Side-chain swaps in a minibinder for the UBX domain of human UBX domain-containing protein 11

Target UBX domain: PAPPLSMLRIKSENGEQAFLLMMQPDNTIGDVRALLAQARVMDASAFEIFSTFPPTLYQDDTLTLQAAGLVPKAALLL

Starting minibinder, 93 residues: SEEEEAADAIANAYSKLKVEVLKIEELGEKDGYHFYFLTLRVNGEIKTAKLIIYPAKDAALLLFNNELEIADEMSPAQLRTIIRKVKRQFLDQ

Computed backbone of the complex, before any changes:
């Protein structure tokens, strides 16, 4: 069988946008950040990626989704 | 795989959220990212979304503006089905 995927549900800072990502377990936080940057189009402002339970700030762009505990699904905030 | 697609179709048939892709418009390509504008029918209502596919990492992102309930209810099977449809129409190998 194929490797599992990860579906991430991410909400923007003001709650107006929702991002649904389909990713591979060996993709990284950096891959998530890059894809979000493309979706936000021309938005140069910095953003942080975090979760609330457990409270975690995802600053290590080399961390895989598998290692971060974000497979097979997770909900994140910007 | 055919097995994954069949399983997704079964899951989608039993889903409370009924999603149909009505139209796919190509918006362009930049740095290996492919951009699409989707018109969907969701539980009988017309909705729009943007989709980004990044083949290099086998990754994709679907964006909804002001439709948080749809985003919260969309299943992995439904998301895979949308991505698969777009890939087959515009990116198939």
């Amino acid at each position: 069988p194929a490797p599992p995927l990860s579906m991430l549900r991410i909400k923007s800072e003001n709650g107006e946008q929702a991002f649904l990502l389909m990713m591979q377990p060996d993709n990284t936080i950096g891959d998530v950040r890059a894809l979000l940057a493309q979706a936000r189009v021309m938005d140069a402002s910095a953003f942080e990626i975090f979760s609330t339970f457990p409270p975690t700030l995802y600053q290590d762009d080399t961390l895989t989704l598998q290692a971060a505990g974000l497979v097979p699904k997770a909900a994140l905030l910007l | 795989s055919e097995e994954e697609e069949a399983a997704d179709a079964i899951a989608n048939a039993y889903s409370k959220l009924k999603v149909e892709v009505l139209k796919i418009e190509e918006l362009g390509e930049k740095d290996g990212y492919h951009f699409y504008f989707l018109t969907l029918r969701v539980n009988g209502e017309i909705k729009t979304a943007k989709l980004i596919i990044y083949p290099a990492k086998d990754a994709a992102l679907l964006l909804f503006n002001n439709e948080l309930e749809i985003a919260d209810e969309m299943s992995p099977a439904q998301l895979r089905t949308i991505i698969r449809k777009v890939k087959r129409q515009f990116l198939d190998q």

The binder's fourth strand pairs with a target strand through backbone hydrogen bonds to target Ala18, Leu20 and Met22. On one side, the binder's sheet meets a target helix bearing Asp31, Leu35, Gln38 and Ala39. On the other, its second and third helices cover target Met7, Arg9, Lys11 and Leu20. Below, residues belong to the binder unless marked as the target's.

All structures and binding effects here are computed predictions, not laboratory measurements.

1. What happens to binding in the Tyr36Phe/Asp58Asn/Glu73Ala mutant? It likely stays put, so the starting design remains the running best. Asn58 gives up the aspartate's side-chain hydrogen bond to target Gln24 and finds the backbone of target Ala2, possibly an even trade. Position 36 stays off the interface, and position 73 only grazes target Arg9.

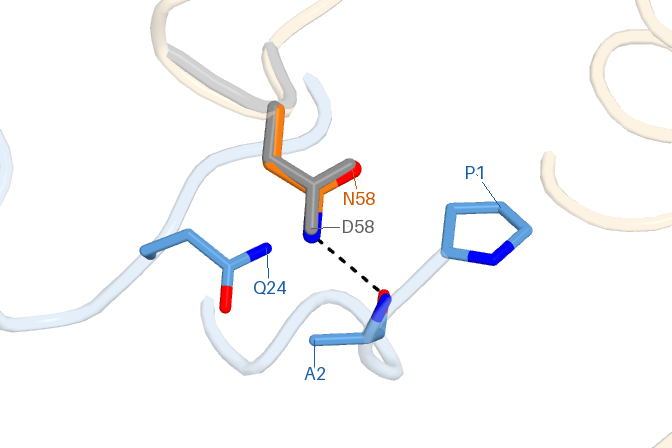
Asp58Asn near target Pro1, Ala2 and Gln24, with the old side chain gray, the new one orange and target residues blue. Here and below, any dashes link polar atoms that lie close in one sampled model; the text counts only contacts that most of the models share.

2. Does Lys57Thr/Met74Asp make the binder bind better? Yes, predicted binding rises slightly, and this becomes the running best. Thr57 keeps a backbone hydrogen bond to target Asn27 but loses the salt bridge to target Asp31. Asp74 gives up methionine's contacts with target Arg9 and Leu20. Although Leu79 now reaches target Leu21, the changes are mostly losses and do not explain the gain.

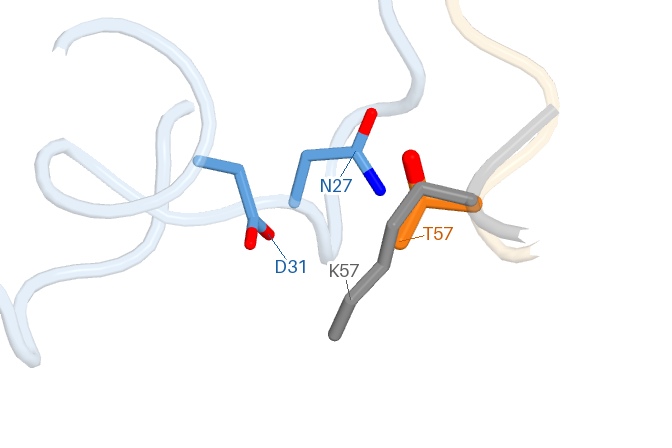
Lys57Thr beside target Asn27 and Asp31.

3. Is Leu63Glu a swap I would regret ordering? No, it is predicted to improve binding and is carried forward. On the pairing strand, leucine touches target Gln17 and Phe19, while glutamate keeps only Phe19. Nearby, Phe64 settles against target Ala18, and Asn66 and Ile70 gain hydrogen bonds to target Gly15 and Arg9, respectively. The benefit may come from this adjusted fit, since the new charge forms no salt bridge.

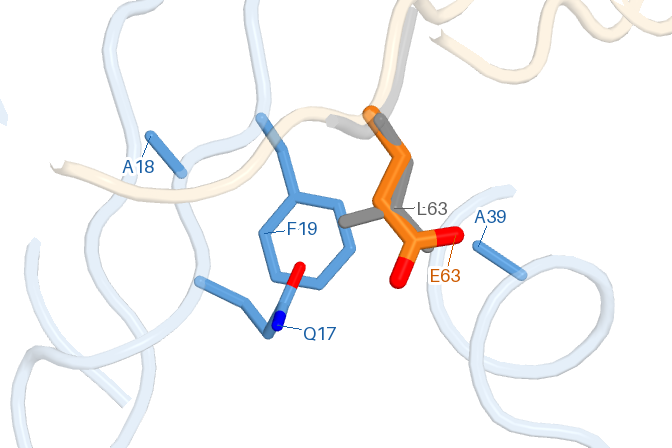
Leu63Glu among target Gln17, Ala18, Phe19 and Ala39.

4. What happens to binding with Asp58Asn alone? It likely drops slightly, so Asp58 stays. At the start of the pairing strand, asparagine retains the backbone hydrogen bond to target Gln24 but loses the side-chain one. Charged aspartate may be the better acceptor, and this time no bond to target Ala2 compensates.

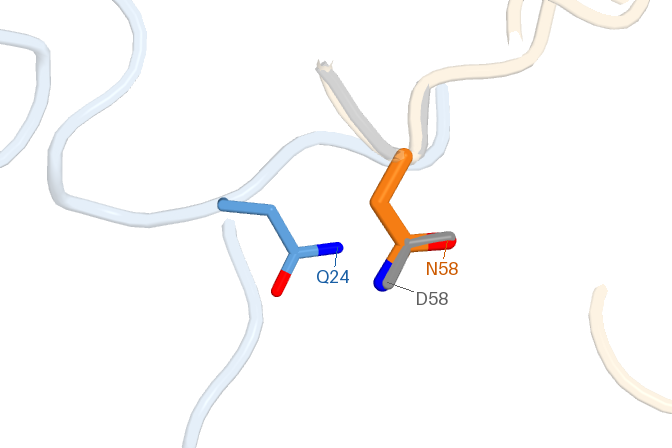
Asp58Asn next to target Gln24.

5. Does Tyr33Lys strengthen binding? No, modelled binding is worse, and the swap is dropped. From the second strand, both side chains lie against target Leu35 and Gln38, but with lysine present Ile52 loses touch with target Leu35. The aromatic ring may help seat the target helix, at least in this version of the binder.

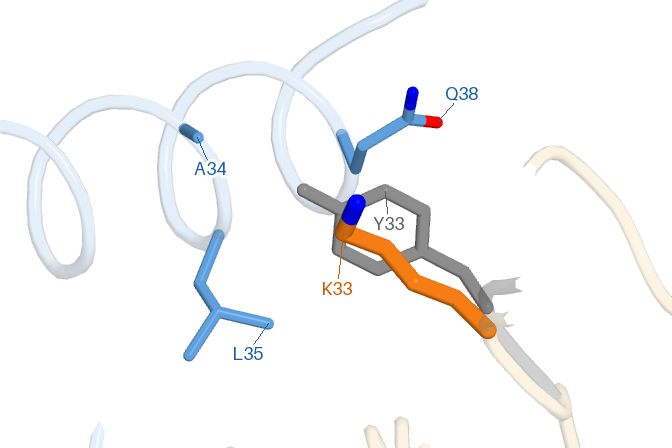
Tyr33Lys facing target Ala34, Leu35 and Gln38.

6. Would I regret ordering Tyr33Arg/Asp58Asn/Phe64Leu? Probably, as predicted binding gets worse, and the running best stands. Arg33 hydrogen-bonds to target Gln38 but leaves target Leu35, and Asn58 again lacks the side-chain bond to target Gln24. The smaller Leu64 preserves strand pairing with target Ala18 without resting against it. A new salt bridge from Glu67 to target Lys11 apparently cannot compensate, though no single swap can be blamed.

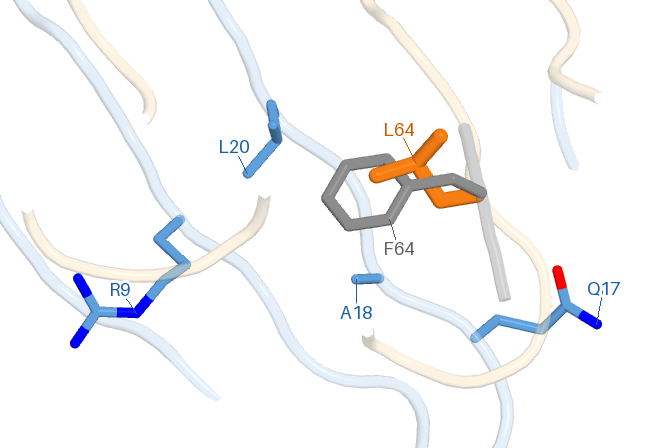
Phe64Leu with target Arg9, Gln17, Ala18 and Leu20.

7. How does binding respond to Ile70Asp? It likely holds steady, and the swap is not kept. This second-helix position loses its backbone hydrogen bond to target Arg9. Meanwhile Asp72 forms a salt bridge with target Lys11 and Glu63 a hydrogen bond with target Gln17, which may balance the loss.

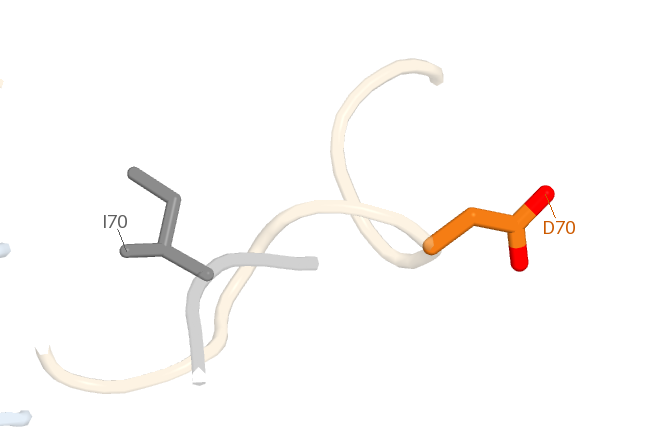
Ile70Asp with the old binder laid onto the new pose, where no target residue is near enough to draw.

8. Does Lys23Glu/Thr57Lys/Asp74Met improve binding? Yes, computed binding goes up, giving a new running best. The restored loop residue Lys57 regains its salt bridge with target Asp31. Met74, also restored, lays its hydrophobic chain on target Leu20 and bonds through its backbone to target Arg9, and Ala71 recovers the same partners. Glu23, on the first strand, has no lasting target contact. Since removing Lys57 and Met74 slightly helps the prediction in mutant 2, their value may depend on context, and none of these swaps earns sole credit.

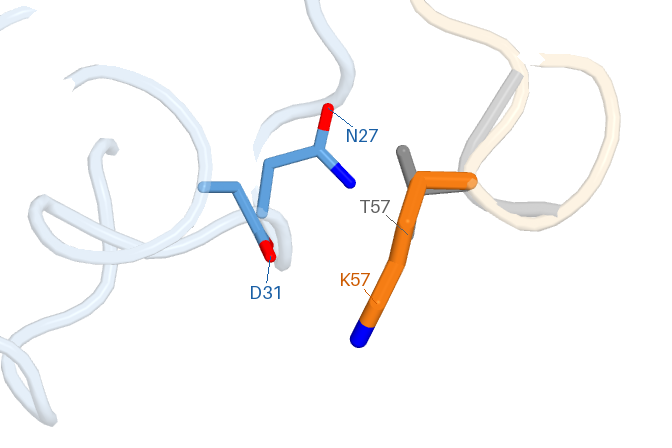
Thr57Lys beside target Asn27 and Asp31.

9. Is Tyr33Lys/Ile46Thr an order I would regret? Not really, since expected binding is about unchanged, though neither swap is kept. Lys33 preserves the contacts with target Leu35 and Gln38, and position 46 lies off the interface. Unlike in mutant 5, Ile52 stays on target Leu35 and the binder's own Asp31 hydrogen-bonds to target Gln38, which may explain why lysine is tolerated here.

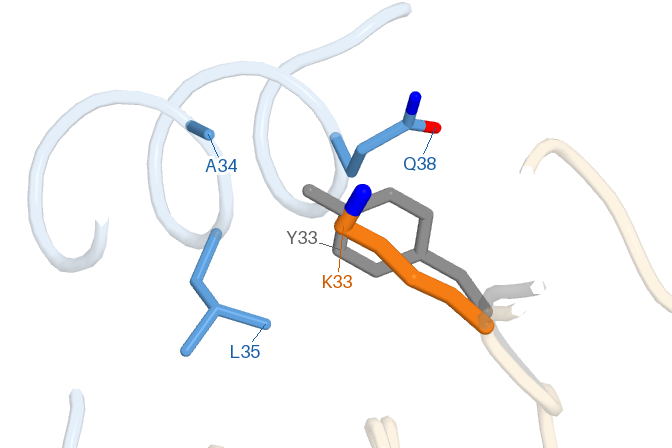
Tyr33Lys alongside target Ala34, Leu35 and Gln38.

10. What happens to binding in the Asn66Tyr mutant? It likely stays the same, so Asn66 remains. Tyrosine keeps this loop's backbone hydrogen bond with target Glu16 and adds side-chain bonding and packing there. Phe64, however, slips off target Leu20, perhaps cancelling any benefit.

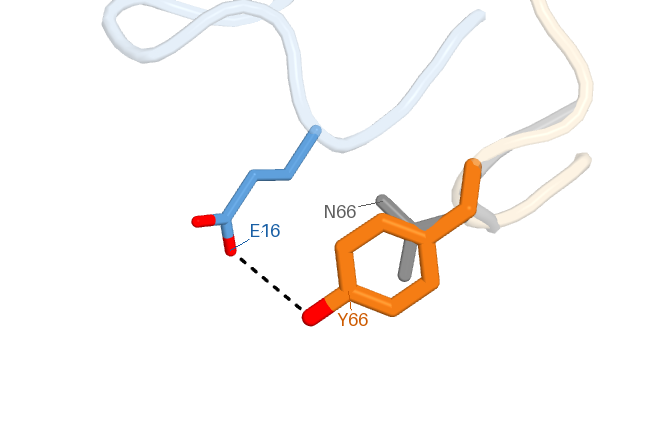
Asn66Tyr next to target Glu16.

11. Does Ile52Leu/Met74Gln make binding stronger? No, it is predicted to be far weaker, and both swaps are discarded. On the third strand, Leu52 still meets target Leu35, Gln38 and Ala39, but Phe35 loses target Gln38. Polar Gln74 abandons target Arg9 and Leu20. Altered branching at 52 and lost hydrophobic cover at 74 could both matter. Yet Asp74 sheds the same contacts in mutant 2, so that loss alone is an incomplete explanation.

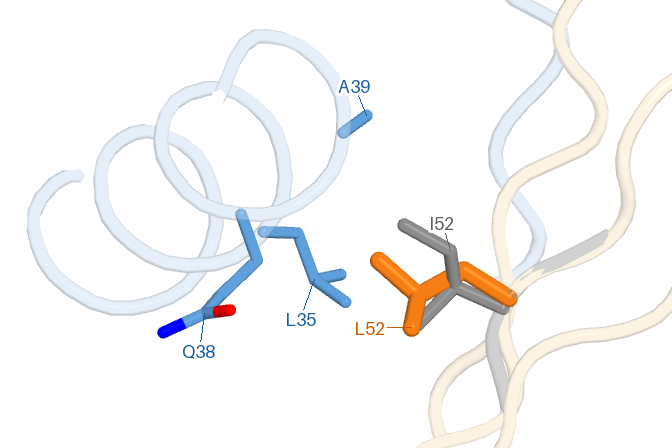
Ile52Leu against target Leu35, Gln38 and Ala39.

12. Would ordering Leu22Val/Ser75Thr/Pro76Thr cost me any binding? Not really, as the prediction hardly moves, and the running best is retained. At the start of the third helix, Thr76 touches target Leu5 where proline touches target Met7, plausibly a fair exchange. Position 75 still only brushes target Met7 and Arg9, and position 22 makes no regular contact.

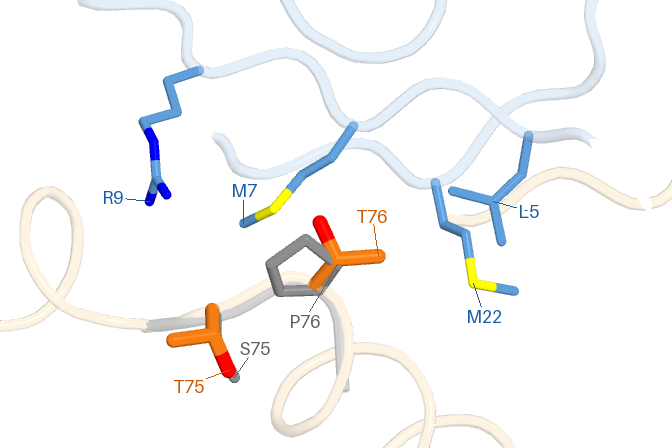
Pro76Thr and Ser75Thr near target Leu5, Met7, Arg9 and Met22.

13. What does Lys50Arg/Leu68Gly/Pro76Thr do to binding? It likely changes little, and nothing is carried forward. Glycine removes the second-helix side chain that leans on target Ala18, suggesting that this contact is dispensable. Thr76 again shifts from target Met7 to target Leu5, while neither residue at 50 engages the target consistently.

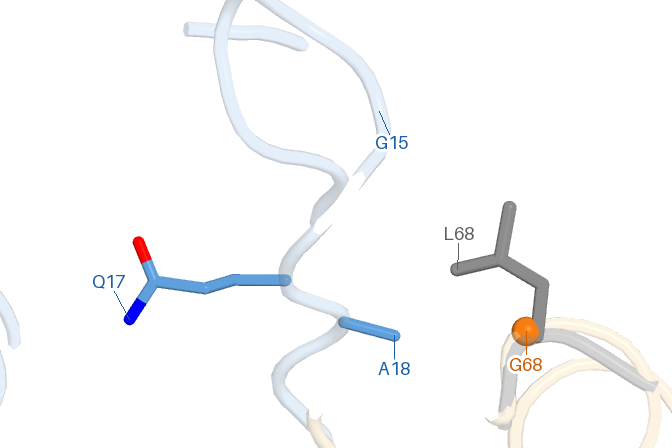
Leu68Gly near target Gly15, Gln17 and Ala18.

14. Does Glu63Ile/Leu68Met bind the target better? No, modelled binding is about the same, and the running best holds. Ile63 keeps target Phe19 and adds target Ala39, which Leu61 relinquishes. The longer Met68 extends from target Ala18 to target Lys11 and Gln17. Position 63 thus seems not to require a charge, at least alongside Met68.

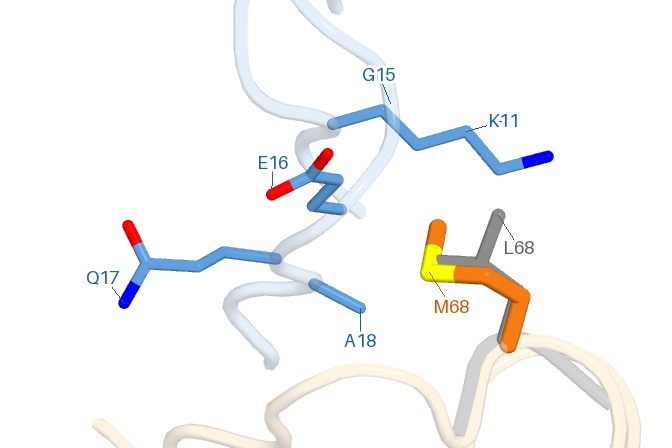
Leu68Met with target Lys11, Gly15, Glu16, Gln17 and Ala18.

15. Is Lys57His/Asp72Trp something I would regret ordering? Not really, because predicted binding is similar, but the swaps are not adopted. His57 still touches target Asp31, without the salt bridge or the bond to target Asn27. Trp72 trades polar bonds with target Arg9 and Lys11 for broad contact with them and target Ile10. The ring's large surface may offset the lost charge pairs.

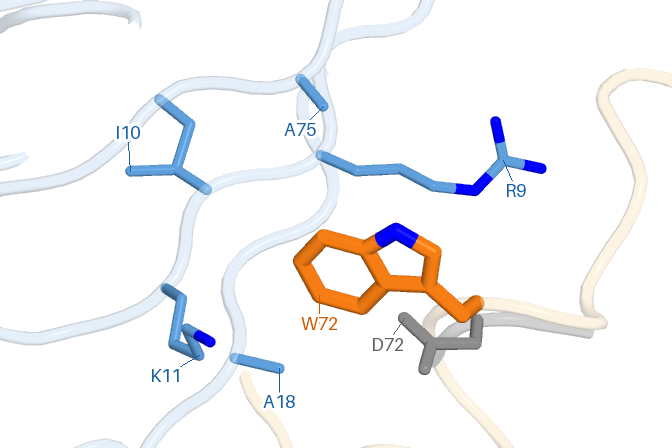
Asp72Trp among target Arg9, Ile10, Lys11, Ala18 and Ala75.

The best design overall is mutant 8, which differs from the start only by Lys23Glu/Leu63Glu. It is predicted to bind far better, with a confidently modelled interface.

Final sequence: SEEEEAADAIANAYSKLKVEVLEIEELGEKDGYHFYFLTLRVNGEIKTAKLIIYPAKDAALLEFNNELEIADEMSPAQLRTIIRKVKRQFLDQ

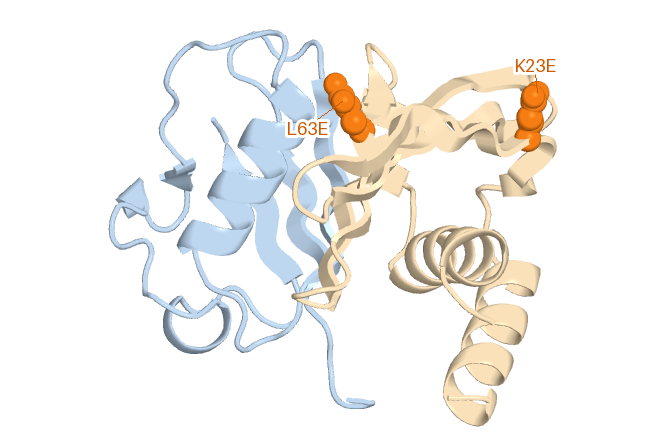
The whole final complex, with the target pale blue, the binder pale orange and side chains that differ from the start as orange spheres.

The predictions favor a binder that extends the target's sheet through the backbones of Ala60, Leu62 and Phe64, with hydrophobic Leu61 nestled among target Phe19, Leu21 and Leu35. On that strand they prefer glutamate to leucine at 63, the only gain traced to a single swap, although isoleucine serves about equally when paired with Met68. They mildly prefer aspartate to asparagine at 58, beside target Gln24.

Against the target helix, the favored design places aromatic Tyr33 and Phe35, branched Ile52, and a positive Lys57 opposite target Asp31. Across the strand, hydrophobic Met74, Leu79 and Ile83 cover target Met7, Leu20 and Met22. Positions 57, 66, 68, 70, 72 and 76 appear tolerant, and extra contacts there bring no clear predicted gain. The predictions argue most strongly against Ile52Leu/Met74Gln, and also against Tyr33Arg/Asp58Asn/Phe64Leu and against lysine at 33, which is neutral at best.